# Recognition of Aspergillus terreus profilin by a nanobody

The target is profilin from Aspergillus terreus: MGAHSAVWQAAIASHDLSGVEASSAGFTLSPQELSGIAAVYQDPTSGFTNGLTIGGEKFVAIKADDRSIYGKKGKEGIVVVKAKSCVMIAHHGESVQTTNAATVVENLVDYINKYS

The starting binder is a nanobody (VHH) of 125 residues: QVQLQESGGGLVQAGGSLRLSCAASGHTSSLDAMGWFRQAPGKEREFVGAITLRDGITSYADSVKDRFTISRDNAKNTVYLEMNNLKPEDTAVYYCAAAFFPYYDSIELDEVAYWGQGTQVTVSS

Residues are numbered sequentially along each chain, without an antibody numbering scheme. All structures and binding effects described here are computed, and none has been measured.

The site on profilin combines a helical surface, including Thr99, Ala102, Thr103, Glu106, Asn107 and Asp110, with the strand residues Ile62, Lys63 and Tyr70. Asp65 and the loop residue Arg67 add further charges. In the starting model, the nanobody's CDR3 covers the strand and helix residues, CDR1 meets Lys63, Arg67 and Asp110, and CDR2 reaches Asp65. The nanobody's N-terminal Gln1 lies against the target's Asn107 and Asp110.

Each candidate is made from the best design so far, called the reference, and is compared with it.

## Polar contacts of CDR3 and CDR2

Tyr114Asn, in the binder's CDR3, is strongly disfavored by the calculation. In the reference, Tyr114 forms a hydrogen bond with Asn107 on the target helix. Asparagine can also form hydrogen bonds, but it is much shorter and has no ring, so it may be unable to span the same distance. The candidate yields no reliable binding pose, and the starting design remains the reference.

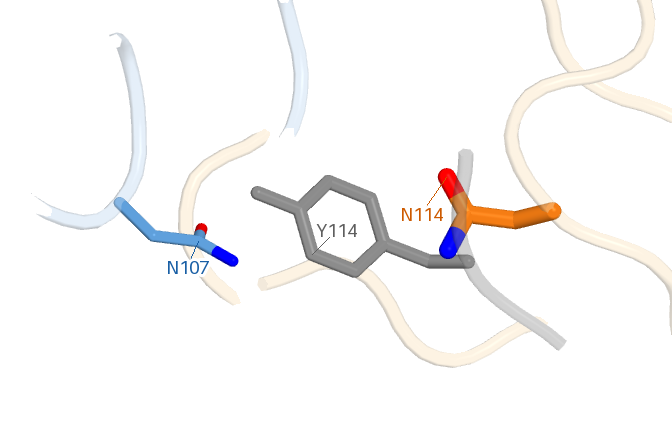
Tyr114Asn is shown near target Asn107, with the old side chain in gray, the new one in orange and target residues in blue. Throughout, dashed lines are the polar contacts of just the one model drawn; the text follows the consensus of the predictions, so the two can differ.

Arg54Phe, in CDR2, is predicted to be strongly deleterious. The binder's arginine forms a salt bridge with the target's Asp65, whereas phenylalanine offers that carboxylate neither a positive charge nor a hydrogen-bond donor. Loss of the pairing is a plausible cause, although the mutant cannot be placed on the target with confidence.

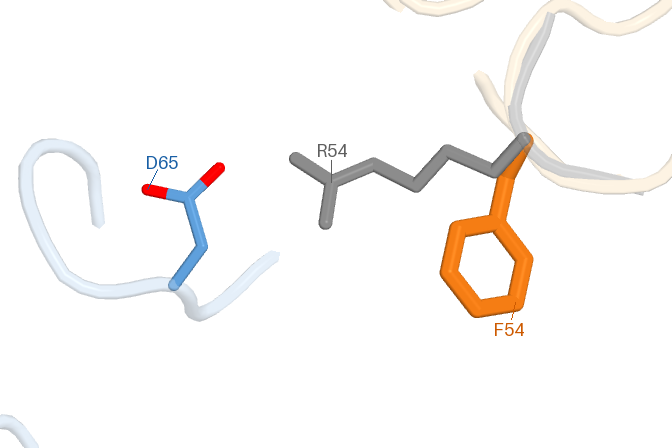
Arg54Phe is laid onto the reference pose beside target Asp65.

The calculation disfavors Tyr114Phe, though less severely than asparagine at this position. Phenylalanine keeps the ring and lacks only the hydroxyl, the group that lets a tyrosine side chain hydrogen-bond to a partner such as the target's Asn107. Again the pose is uncertain. Taken together, the two substitutions suggest that both the ring and its polar tip contribute.

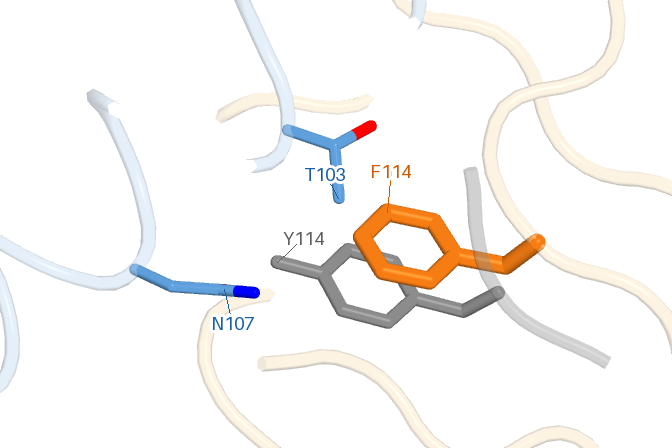
Tyr114Phe is shown with target Thr103 and Asn107.

## CDR3 beside the helix threonines

For Ala113Asp, the predicted effect is strongly deleterious. The binder's alanine only grazes the target's Thr99 and Thr103, and no dependable pose emerges with aspartate. A larger, charged group may crowd the helix, or shed water without finding a compensating partner. Even a position with little contact can apparently restrict what fits there.

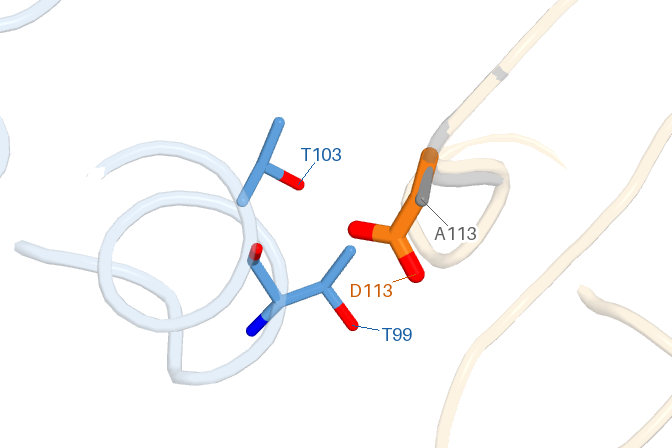
Ala113Asp is overlaid on the reference pose next to target Thr99 and Thr103.

Tyr103Val is favored by the calculation and becomes the new reference. The binder's tyrosine makes only glancing contact with the target's Thr99, and valine has no persistent contact with profilin. The contacts therefore do not explain the gain. One possibility is that the smaller, β-branched residue helps CDR3 adopt a suitable shape.

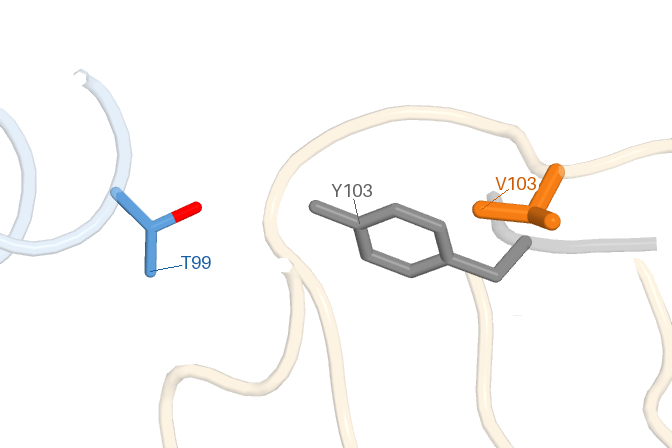
Tyr103Val is shown near target Thr99.

Tyr114Asn, now made in the Val103 background, is predicted to be deleterious. It again removes the tyrosine that hydrogen-bonds to the target's Asn107, and again leaves the pose unresolved. The penalty is smaller than before, but the preference for tyrosine holds in both backgrounds.

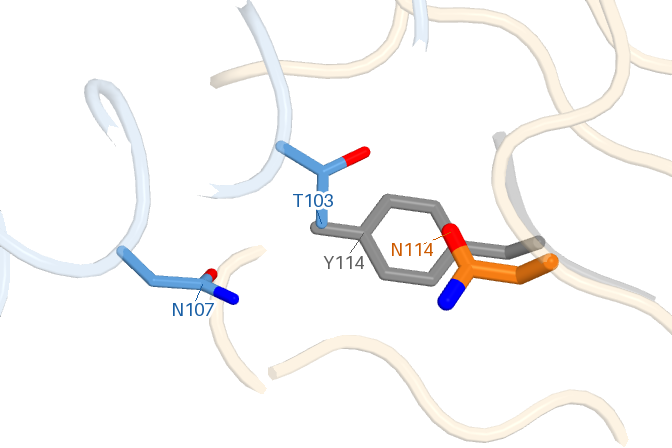
Tyr114Asn in the Val103 background is shown with target Thr103 and Asn107.

## The charged patch at Lys63 and Asp65

Arg54Leu is disfavored by the calculation. In the current reference, the binder's Arg54 rests against the target's Asp65 and forms a salt bridge with it, while also lying near the like-charged Lys63. Leucine keeps no steady contact with the target. Any relief from repulsion by Lys63 seems too small to repay the loss of the Asp65 interaction.

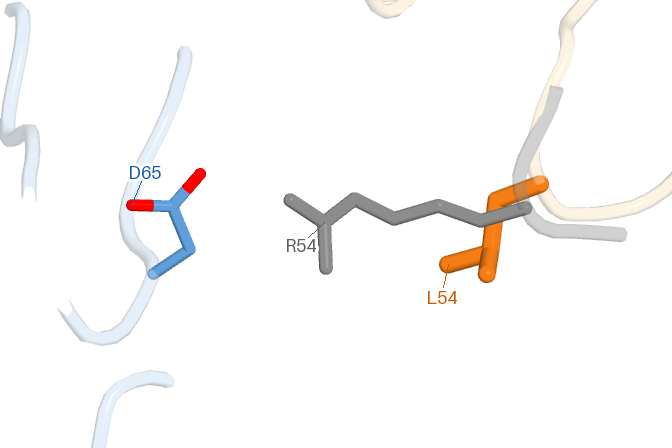
Arg54Leu is shown beside target Asp65.

A strongly deleterious effect is predicted for Arg54Trp. Tryptophan is large and carries a hydrogen-bond donor, but it is neutral and rigid and cannot reproduce arginine's salt bridge to the target's Asp65. As with phenylalanine, no trustworthy pose is found, which suggests that a bulky aromatic group suits this polar spot especially poorly.

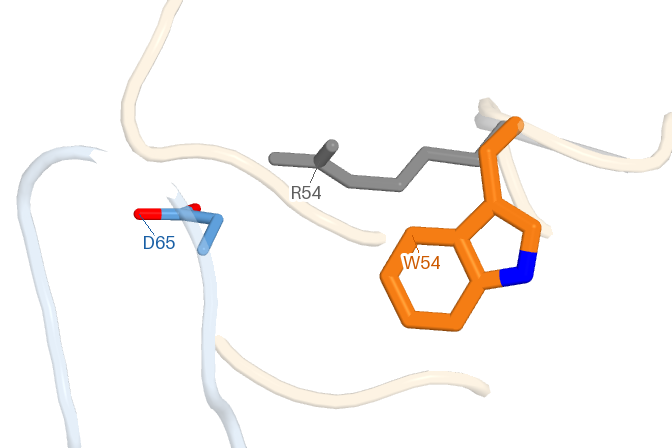
Arg54Trp is superimposed on the reference pose near target Asp65.

Asp32Phe, in CDR1, is heavily disfavored by the calculation. The binder's aspartate forms a salt bridge with the target's Lys63, at the price of sitting near the negative Asp65. Phenylalanine removes both the attraction and the repulsion and adds hydrophobic bulk, and the binding mode becomes uncertain. The salt bridge probably outweighs the repulsion, although the size of the ring may also count against it.

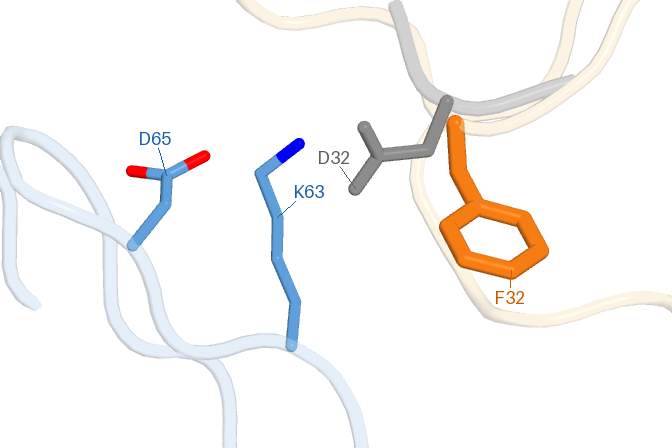
Asp32Phe is laid onto the reference pose with target Lys63 and Asp65.

Ser30Asp, also in CDR1, is predicted to be strongly deleterious. In the reference, the binder's Ser30 is linked to the target's Lys63 by a backbone hydrogen bond. An acid near a lysine might seem attractive, but the target's Asp65 and Glu106 are also in the neighborhood. With no reliable pose for the candidate, repulsion or crowding at this close approach can only be inferred.

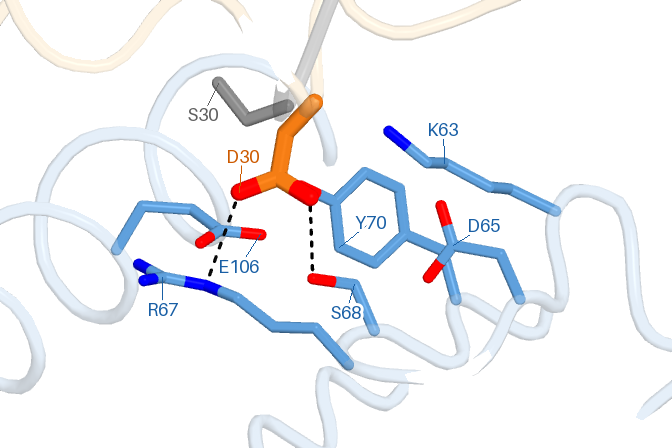
Ser30Asp is shown among target Lys63, Asp65, Arg67, Ser68, Tyr70 and Glu106.

The calculation also disfavors Arg54His. Histidine is polar, but it is shorter than arginine and mostly uncharged at neutral pH. The salt bridge to the target's Asp65 disappears, and no lasting contact replaces it. All the substitutions at this position are consistent with a preference for a long, flexible, positive side chain, so the reference keeps Arg54.

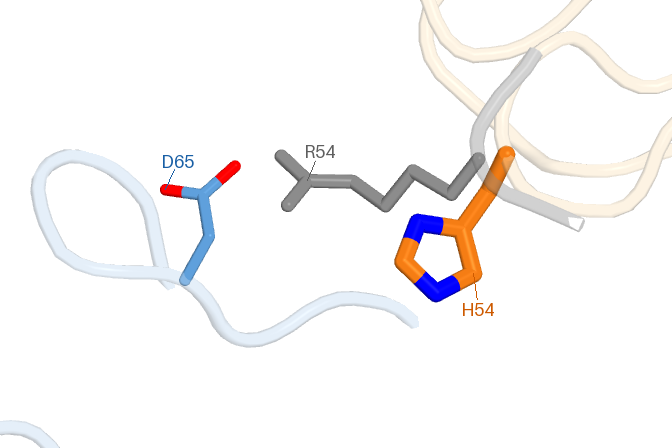
Arg54His is shown beside target Asp65.

## The CDR3 loop between strand and helix

Phe100Leu is predicted to be beneficial and is carried forward with Val103. The binder's phenylalanine packs against the target's Tyr70, Ala102, Thr103 and Glu106 and makes a backbone hydrogen bond to Lys63. Leucine preserves these contacts except the one with Glu106. Nearby, the binder's Phe101 gains packing against Lys63, and its Asp110 gains a backbone hydrogen bond to the target's Thr99. The binder's Gln1 loses its backbone hydrogen bond to the target's Asp110. The smaller hydrophobic side chain may let the rest of CDR3 settle more closely onto profilin.

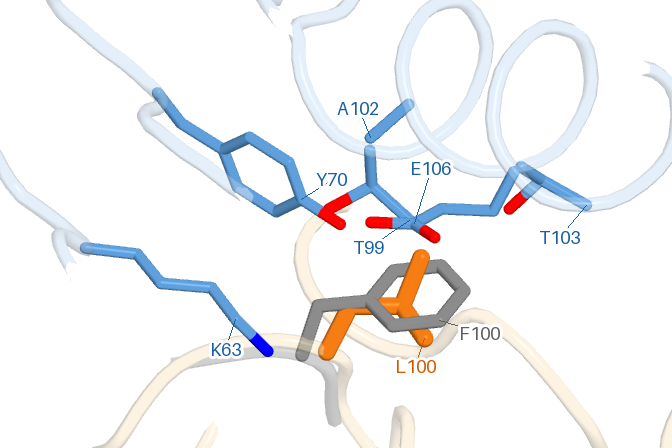
Phe100Leu is shown with target Lys63, Tyr70, Thr99, Ala102, Thr103 and Glu106.

Tyr104Gly is favored by the calculation and joins Leu100 and Val103 in the reference. Neither tyrosine nor glycine at this CDR3 position has a steady contact with the target, so the effect appears indirect. The binder's Phe101 now packs against the target's Thr99, and its Gln1 shifts a backbone hydrogen bond from the target's Asn107 to the target's Asp110. The binder's Asp32 is also no longer close to the like-charged Asp65 of profilin. Glycine allows backbone conformations that other residues resist, which could permit these adjustments.

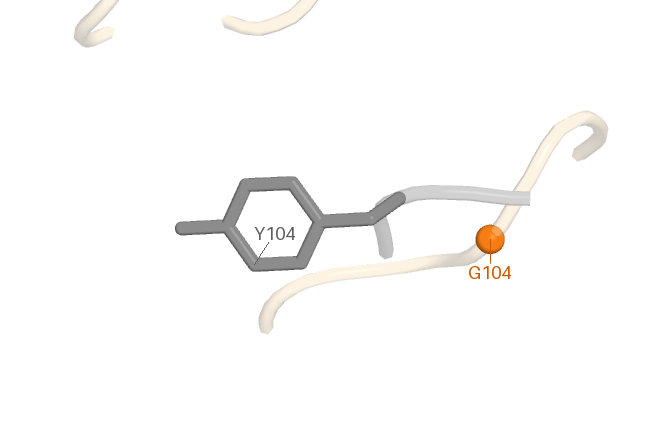
Tyr104Gly is shown with no target residue close enough to be drawn.

## CDR1 at Arg67

His27Lys is predicted to be deleterious and is not retained. The binder's histidine hydrogen-bonds to the target's Arg67 and packs against both Arg67 and the target's Asp110. Lysine keeps only the packing against that aspartate, and elsewhere the binder's Tyr114 loses its packing on the target's Thr103. A neutral imidazole can accept a hydrogen bond from arginine, whereas a charged lysine cannot and would tend to repel it. This difference probably accounts for the result.

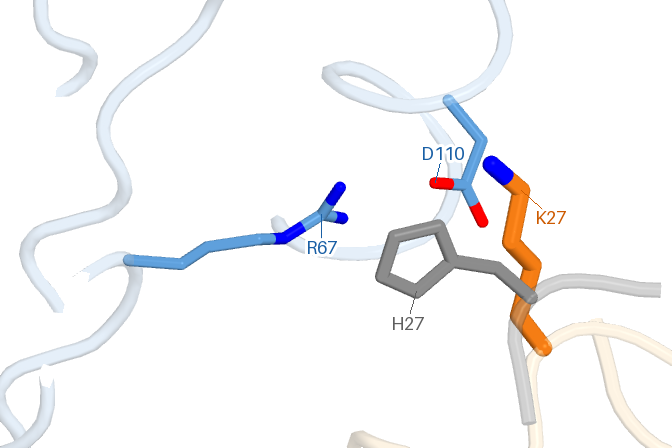
His27Lys is shown with target Arg67 and Asp110.

## The surface around Tyr70 and Ala102

The reversion Leu100Phe, made with Val103 and Gly104 in place, is disfavored by the calculation. In this background the binder's leucine packs against the target's Tyr70, Ala102, Thr103 and Glu106, with the backbone hydrogen bond to Lys63 intact. Phenylalanine keeps all of these and adds Thr99. The binder's Gln1 regains its backbone hydrogen bond to the target's Asn107, and its Arg54 recovers a salt bridge to Asp65 that the reference lacks.

Against these gains, the binder's Asp32 again approaches the target's Asp65, and its Tyr114 loses packing on the target's Thr103. The larger ring may hold the nanobody in a less suitable position. Leucine is preferred in both backgrounds, even though phenylalanine touches more of the target.

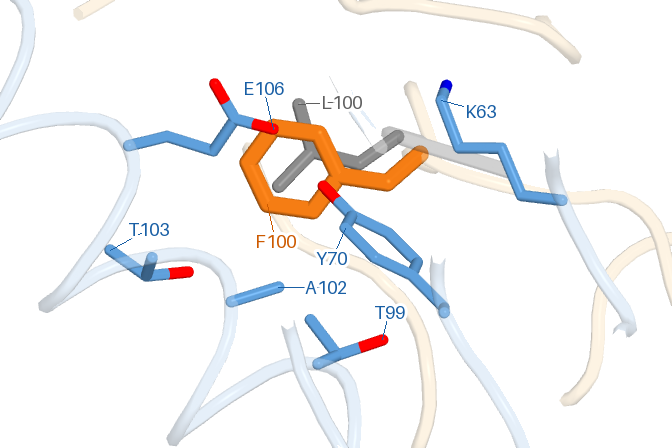
Leu100Phe is shown with target Lys63, Tyr70, Thr99, Ala102, Thr103 and Glu106.

## The assembled interface

The best design is Phe100Leu/Tyr103Val/Tyr104Gly, which the calculation strongly favors over the starting nanobody. Its modelled interface is of moderate confidence.

Its sequence is: QVQLQESGGGLVQAGGSLRLSCAASGHTSSLDAMGWFRQAPGKEREFVGAITLRDGITSYADSVKDRFTISRDNAKNTVYLEMNNLKPEDTAVYYCAAALFPVGDSIELDEVAYWGQGTQVTVSS

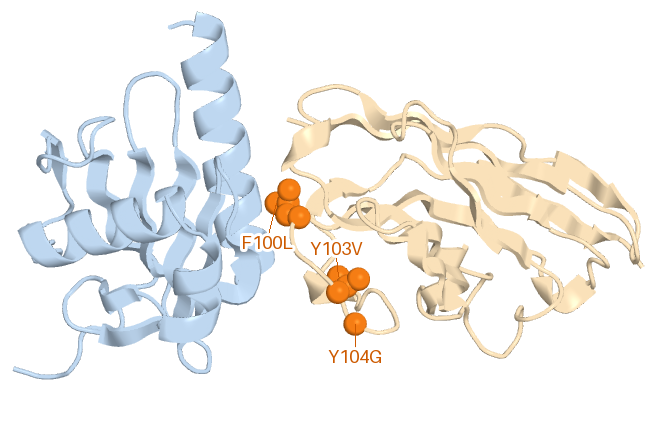
The final complex is shown with profilin in pale blue, the nanobody in pale orange and the side chains that differ from the start as orange spheres.

The predictions favor a hydrophobic CDR3 core flanked by specific polar contacts. At binder position 100, leucine suits the target's Tyr70, Ala102, Thr103 and Glu106 better than phenylalanine does. The neighboring Phe101, which was never varied, spreads across the target's Ile62, Lys63, Tyr70, Thr98 and Thr99. The binder's Asp110, also untested, meets the target's Gln97 and Thr99. At binder positions 103 and 104, which make little or no direct contact, valine and glycine are preferred to tyrosine.

Around this core, the predictions favor a ring with a hydroxyl at binder position 114 for the target's Thr103 and Asn107, and histidine at 27 for Arg67. The target's Lys63 is best served by the binder's acidic Asp32 and small, neutral Ser30. Arginine is preferred at binder position 54, although its salt bridge to the target's Asp65 is not a steady feature of the final model. The binder changes to avoid, by these predictions, are aromatic rings at 32 or 54, other neutral replacements at 54, aspartate at 30 or 113, lysine at 27, and loss of the tyrosine at 114.